The binder covered a largely helical face of the exodeoxyribonuclease 7 small subunit from Bacillota. A strip of methionine, leucine, isoleucine and phenylalanine side chains ran along this surface, with charged residues lining its edges.

Target sequence: MAVKKLKSKMSRLETIAELLEEDNQEIEASMKLFAEGMKLIKECSADLDTIEGKITIMIDGEESEFEGSVEV

Starting minibinder, 78 residues: SGDRKRFLKIFERFIKKMDKTAVEIQAKRAALIEMIETGAGGESLEKLEAKLATAEAQIEQAKKLRKEMDAERAKLLN

Co-folded model of the target and the binder:
């Protein structure tokens, strides 16, 4: 399920944030965690748009916009 | 939605830590430049320049990631 995969990705993001907040190690290690986090952020952002009925866009825009209301 | 608000909170945590890390890298860069200009510190110029290049690469990576985070956060707010 897309929602279950989203929640799993969000849990990983929270773990990465906790690791970064602990100020453990080298700047290089932190930069790797930031890069992984950014990839997951982009994926979760797209998943939220799809789940909430926002526009799903294909390359070249051949698909119609999905009808969606994003206000609470 | 609850998931959207939770996700935005994660963005704020990442931005805060990225900004803190960027400050640390900038401080390291500044110290390396001072050592090169003054000859202080006892390390060879070649070693100092290598460390400076690493710090400058890390700054550019942090700037790129920061811009990407801001762009994604803005999409979620709209």
């Amino acid at each position: 399920m897309a929602v279950k995969k989203l929640k799993s990705k969000m849990s990983r993001l929270e773990t990465i944030a906790e690791l970064l907040e602990e100020d453990n190690q080298e700047i290089e290690a932190s930069m790797k965690l930031f890069a992984e986090g950014m990839k997951l952020i982009k994926e979760c952002s797209a998943d939220l748009d799809t789940i909430e009925g926002k526009i799903t866009i294909m390359i070249d825009g051949e698909e119609s916009e999905f009808e969606g209301s994003v206000e609470v | 939605s609850g998931d959207r608000k939770r996700f935005l909170k994660i963005f704020e945590r990442f931005i805060k830590k990225m900004d803190k890390t960027a400050v640390e890298i900038q401080a390291k860069r500044a110290a390396l430049i001072e050592m090169i200009e003054t000859g202080a510190g006892g390390e060879s110029l070649e070693k100092l320049e290598a460390k400076l290049a690493t710090a400058e690469a890390q700054i550019e990576q942090a700037k790129k990631l920061r811009k990407e985070m801001d762009a994604e956060r803005a999409k979620l707010l709209n």

All structures here were predicted, and every binding outcome was computed from their interfaces rather than measured.

The binder's first helix laid Phe7, Ile10 and Phe14 along the nonpolar strip, while its second covered the target's Met31 and Met38. Each round altered the current lead, which at first was the starting design.

## Round 1: Asp3 to Glu

Binder Asp3, early in the first helix, formed a salt bridge with target Lys7. The Glu variant showed essentially unchanged predicted binding and was set aside. Glu3 kept the bridge and also rested against Lys7, suggesting that either acid could reach this flexible partner.

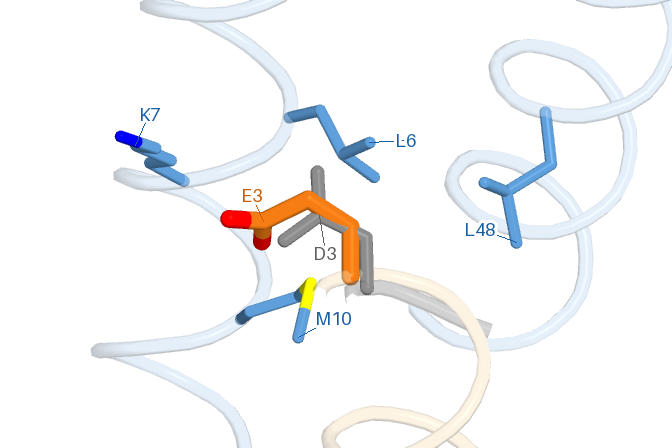
Asp3 to Glu, with the old side chain gray, the new one orange, and target Leu6, Lys7, Met10 and Leu48 blue. In every panel, a dashed line is a polar contact in that particular model; the text counts only contacts that most of the models share.

## Round 2: Arg6 to Ser and Phe7 to Trp

Binder Arg6 paired with target Glu14 and lay against Met10, near the like charge of Lys7. Binder Phe7 nestled among target Leu13, Ile41, Cys44, Ser45 and Leu48. Together, the substitutions lowered predicted affinity, and neither was kept.

Ser6 only grazed Met10, Trp7 exchanged Ser45 and Leu48 for Met10, and binder Asp3 lost its bridge to Lys7. Losing the Glu14 pairing was a plausible cost, although the two effects could not be separated.

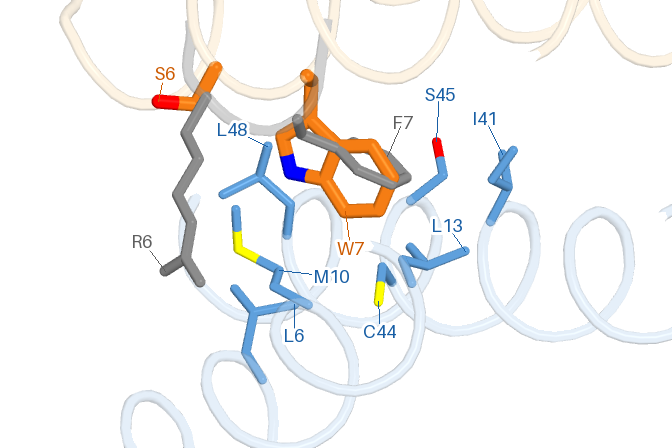
Arg6 to Ser and Phe7 to Trp, with target Met10, Leu13, Ile41, Cys44, Ser45 and Leu48.

## Round 3: Ser1 to Arg

Ser1, in the loop at the binder's tip, had no lasting contact with the target. With Arg there, modelled affinity fell below that of the current lead, which stayed in place. Arg1 found no stable partner either, so the contacts left the decline unexplained.

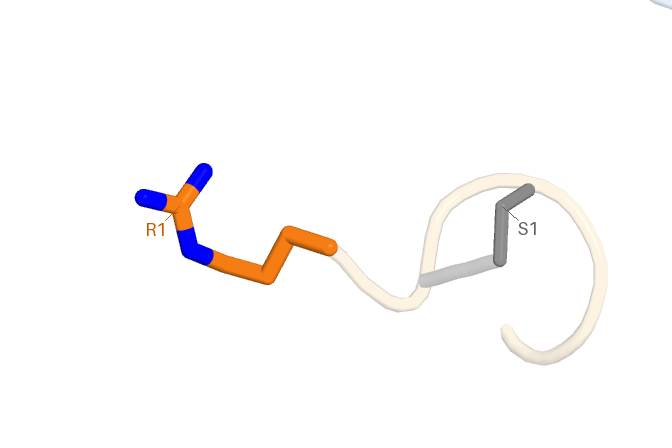
Ser1 to Arg, with the old binder overlaid on the new pose and no target residue near enough to draw.

## Round 4: Arg4 to Asn and Phe7 to Trp

On the binder's first helix, Arg4 bridged to target Glu52, and Phe7 lay between target Leu13 and Leu48. This pair of substitutions did not appreciably alter predicted binding and was dropped.

Asn4 lost hold of the target, and Trp7 again reached Met10 in place of Ser45 and Leu48. Binder Asp3 lost its bridge, and Phe14 left target Phe34 and Ile41, while binder Met69 gained Ile41. The new packing may have offset the losses.

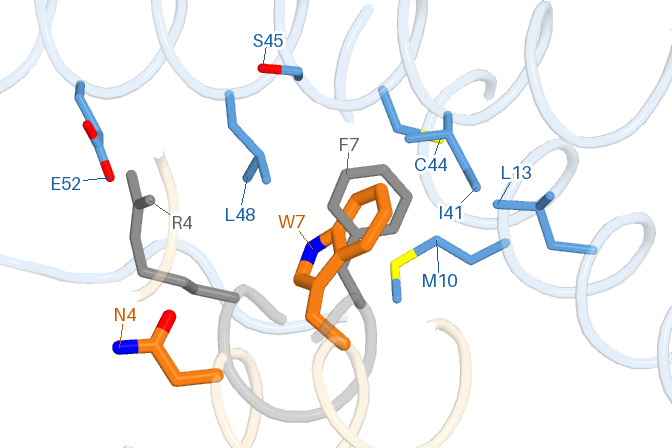
Arg4 to Asn and Phe7 to Trp, with target Met10, Leu13, Ile41, Leu48 and Glu52.

## Round 5: Arg4 to Phe

An aromatic ring replaced binder Arg4, the partner of target Glu52. The computed effect was neutral for binding, and the current lead stood. Phe4 merely brushed target Leu48 and Glu52, while binder Leu76 met target Ser45. The salt bridge appeared dispensable, as ion pairs competing with water often are.

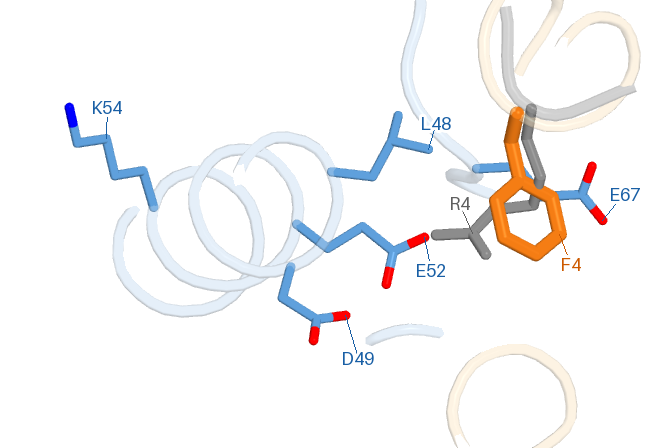
Arg4 to Phe, with target Leu48, Asp49 and Glu52.

## Round 6: Phe7 to Glu

An acid replaced binder Phe7 in its mostly nonpolar site around target Leu13, Ile41 and Leu48. The variant showed about the same predicted binding and was not adopted.

Glu7 touched target Met10 and hydrogen-bonded to Ser45, and binder Arg4 gained target Leu48 and Asp49. These additions perhaps balanced the loss of the ring, the Asp3 bridge and some packing on target Phe34.

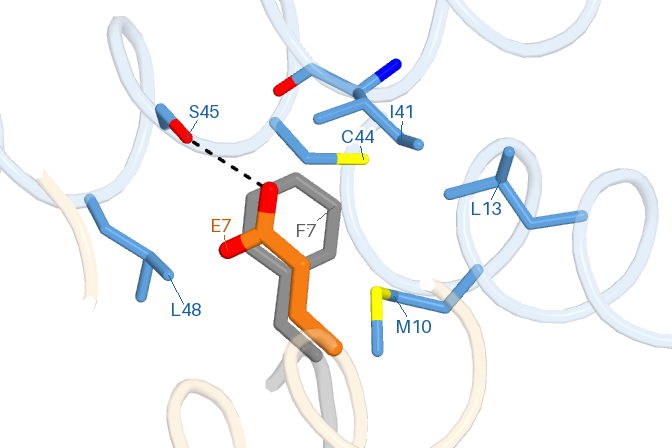
Phe7 to Glu, with target Met10, Leu13, Ile41, Ser45 and Leu48.

## Round 7: Met69 to Ile

Met69, on the binder's second helix, leaned on target Met38. Ile left expected affinity about where it was, so Met remained. The branched side chain held the same contact, and binder Phe7 picked up target Met10. Either nonpolar shape seemed adequate.

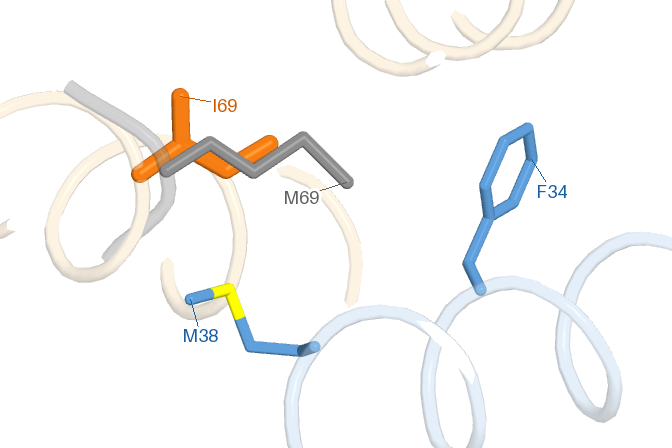
Met69 to Ile, with target Phe34 and Met38.

## Round 8: Arg4 to Lys

This substitution preserved the binder's positive charge opposite target Glu52. Relative to the current lead, predicted affinity was neither raised nor lowered, and Arg stayed. Lys4 formed the same salt bridge, consistent with a tolerant position at the interface's edge.

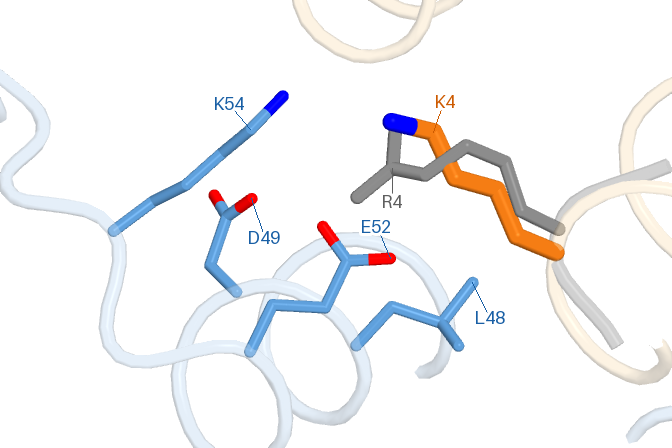
Arg4 to Lys, with target Leu48, Asp49, Glu52 and Lys54.

## Round 9: Met18 to Leu

Met18, on the binder's first helix, sat against target Phe34. Leu boosted predicted binding, and this variant became the current lead.

Leu18 touched the same ring, while binder Met69 lost contact with target Met38, so the contacts alone did not explain the gain. Leucine has fewer rotatable bonds than methionine and may have given up less freedom on packing.

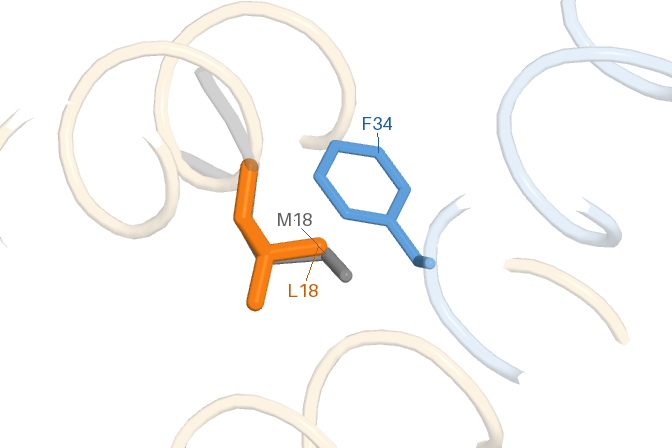
Met18 to Leu, with target Phe34.

## Round 10: Arg4 to His and Lys17 to Ala

In the current lead, Arg4 touched target Leu48 and paired with Glu52. Binder Lys17 lay across target Leu20 and Phe34, hydrogen-bonding to the Leu20 backbone. The combined effect was computed as favorable for binding, and both substitutions were carried forward.

His4 hydrogen-bonded to Glu52, Ala17 kept only Phe34, and binder Phe7 gained target Met10. Alanine may have steadied the helix and removed a charge from nonpolar surroundings, but this round isolated neither substitution.

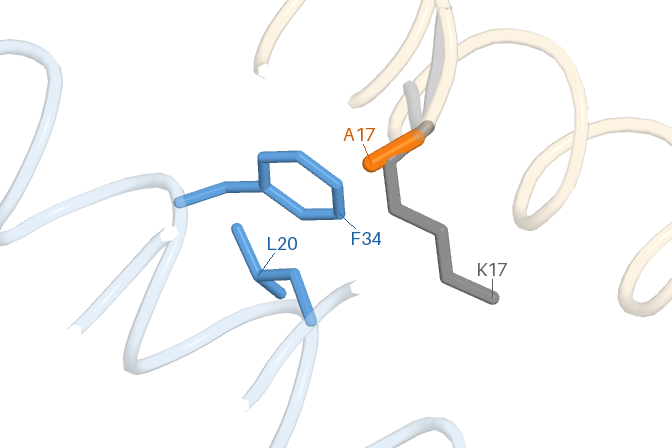
Lys17 to Ala, with target Leu20 and Phe34.

## Round 11: Lys75 to Gln

Lys75, late in the binder's second helix, had no persistent target partner. The Gln variant showed unchanged predicted binding and was left behind. Gln75 also failed to engage the target, which probably explained the indifference.

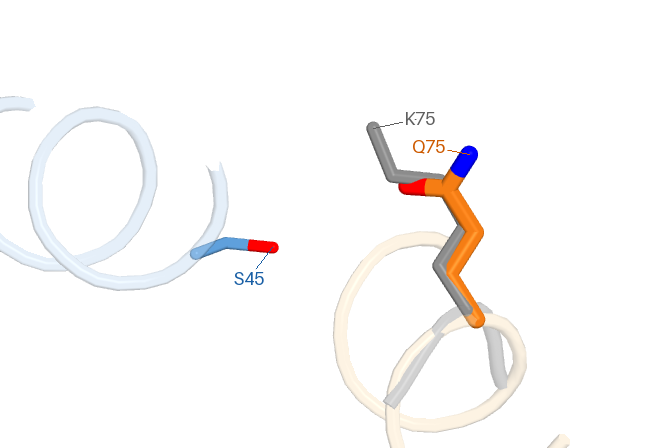
Lys75 to Gln, with target Ser45.

## Round 12: Phe11 to Val

Phe11, on the binder's first helix, pressed against target Ile41. Val raised modelled affinity and joined the current lead.

Val11 scarcely reached Ile41, but binder Asp3 gained target Met10, Met69 regained Met38, and Lys75 hydrogen-bonded to Ser45. Meanwhile binder Phe7 left Met10, and Glu72 left Met38 and Lys42. Removing a bulky ring may have let both helices settle more comfortably on the target.

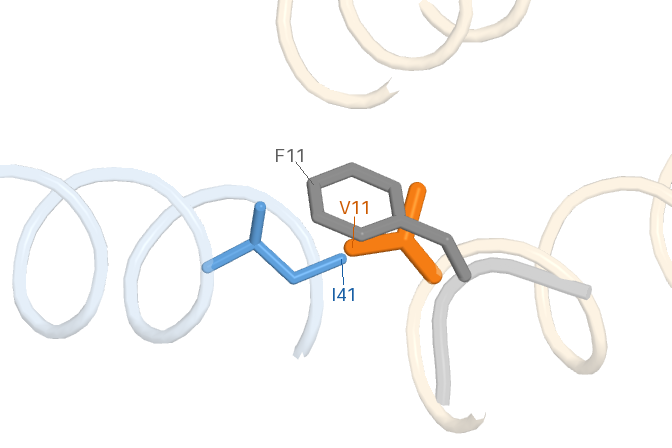
Phe11 to Val, with target Ile41.

## Round 13: Arg6 to Lys and Phe14 to Ile

Binder Arg6 engaged target Met10, Ser11 and Glu14. Binder Phe14 spanned target Leu13, Ile16, Ala17, Leu20, Phe34, Gly37 and Ile41. With both replaced, predicted affinity roughly matched that of the current lead, which was retained.

Lys6 kept Met10 and the Glu14 bridge, whereas Ile14 reached only target Ala17 and Phe34. Binder Phe7 and Val11 gained packing, while Asp3 and Ile10 left Met10 and Lys75 lost a bridge to target Asp49. Neighbors may have partly compensated for the missing ring.

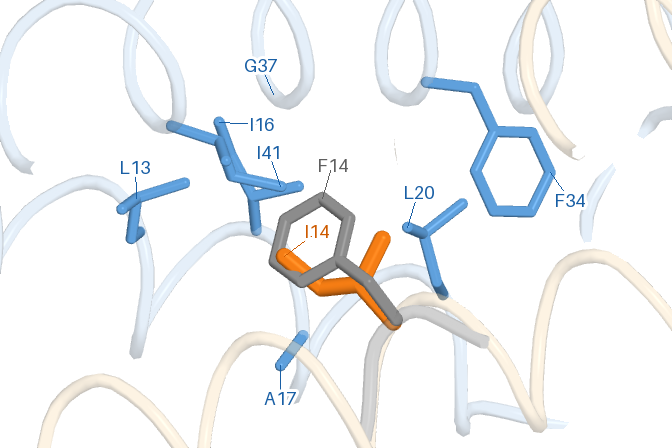
Phe14 to Ile, with target Leu13, Ile16, Ala17, Leu20, Phe34, Gly37 and Ile41.

## Round 14: His4 to Arg and Met35 to Glu

Binder His4 hydrogen-bonded to target Glu52, while Met35, far along the same helix, had no regular target contact. The substitutions did not alter predicted binding appreciably and were not kept.

Arg4 recovered Leu48 and the Glu52 bridge, Glu35 remained unengaged, and binder Lys28 met target Ile27. The apparent equivalence of Arg and His hinted that binder Ala17 had mattered more in round 10.

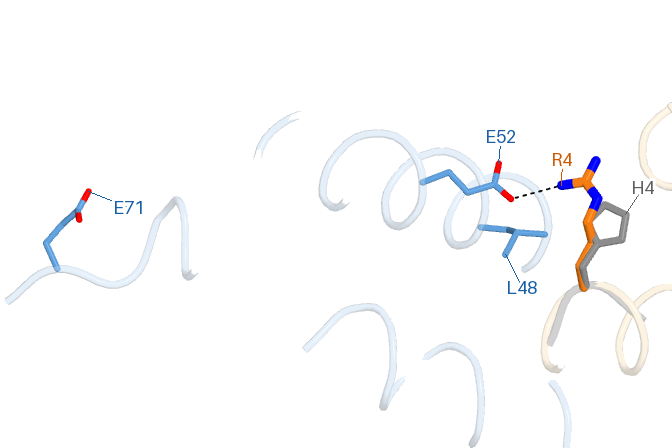
His4 to Arg, with target Leu48, Glu52 and Glu71.

## Round 15: Gln61 to Glu

Gln61, on the binder's second helix, rested on target Met31. The substitution was predicted to be neutral for binding, and Gln stayed. The similarly shaped Glu61 made the same contact, suggesting that charge mattered little there.

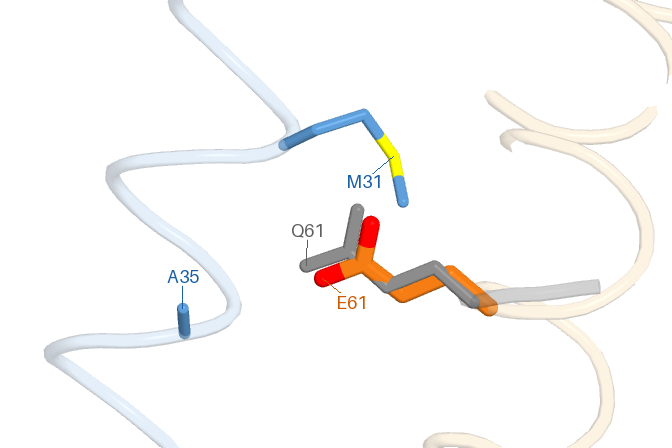
Gln61 to Glu, with target Met31 and Ala35.

## Round 16: Arg13 to Trp

Arg13, on the binder's first helix, touched target Ala17 and paired with Glu21. Trp kept expected affinity about level and was not adopted. Its ring spread over target Glu14, Ala17, Glu18 and Glu21 and hydrogen-bonded to the last. Broader coverage apparently just made up for the lost salt bridge.

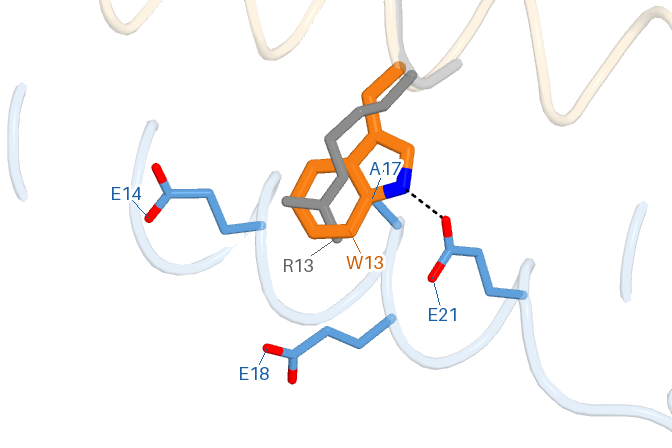
Arg13 to Trp, with target Glu14, Ala17, Glu18 and Glu21.

## What the predictions favored

The best design was the round 12 variant, carrying Arg4 to His, Phe11 to Val, Lys17 to Ala and Met18 to Leu. Its predicted binding was far better than the start's, and its interface was modelled with confidence.

Final sequence: SGDHKRFLKIVERFIKALDKTAVEIQAKRAALIEMIETGAGGESLEKLEAKLATAEAQIEQAKKLRKEMDAERAKLLN

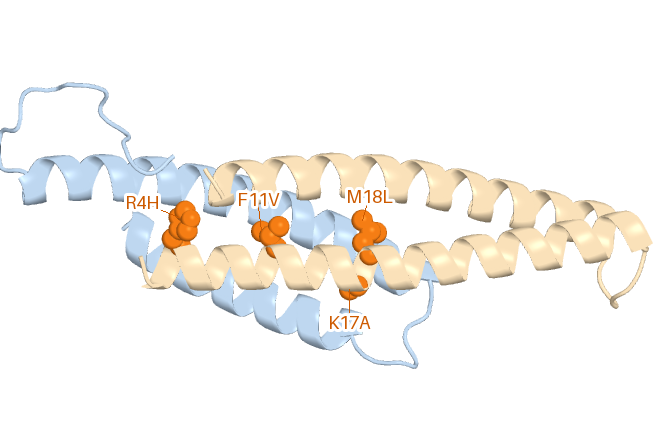
The whole final complex, with the target pale blue, the binder pale orange, and side chains differing from the start as orange spheres.

In this model, binder Phe7, Ile10 and Phe14 covered the nonpolar strip, and Leu65 and Met69 covered target Met38. Around them, binder Asp3, Arg6, Arg13, Lys20, Glu68 and Lys75 paired with target Lys7, Glu14, Glu21, Asp23, Lys42 and Asp49, respectively.

The predictions favored modest nonpolar side chains in the binder: Val at 11 near target Ile41, and Leu at 18 and probably Ala at 17 against target Phe34. Binder positions 4, 7 and 13 tolerated quite different chemistry, and 14 accepted Ile alongside Lys6. A positive residue at 6, facing target Glu14, seemed worth keeping. The changes to avoid were Arg at position 1 and Ser6 combined with Trp7. Added aromatic bulk brought no predicted gain on this surface.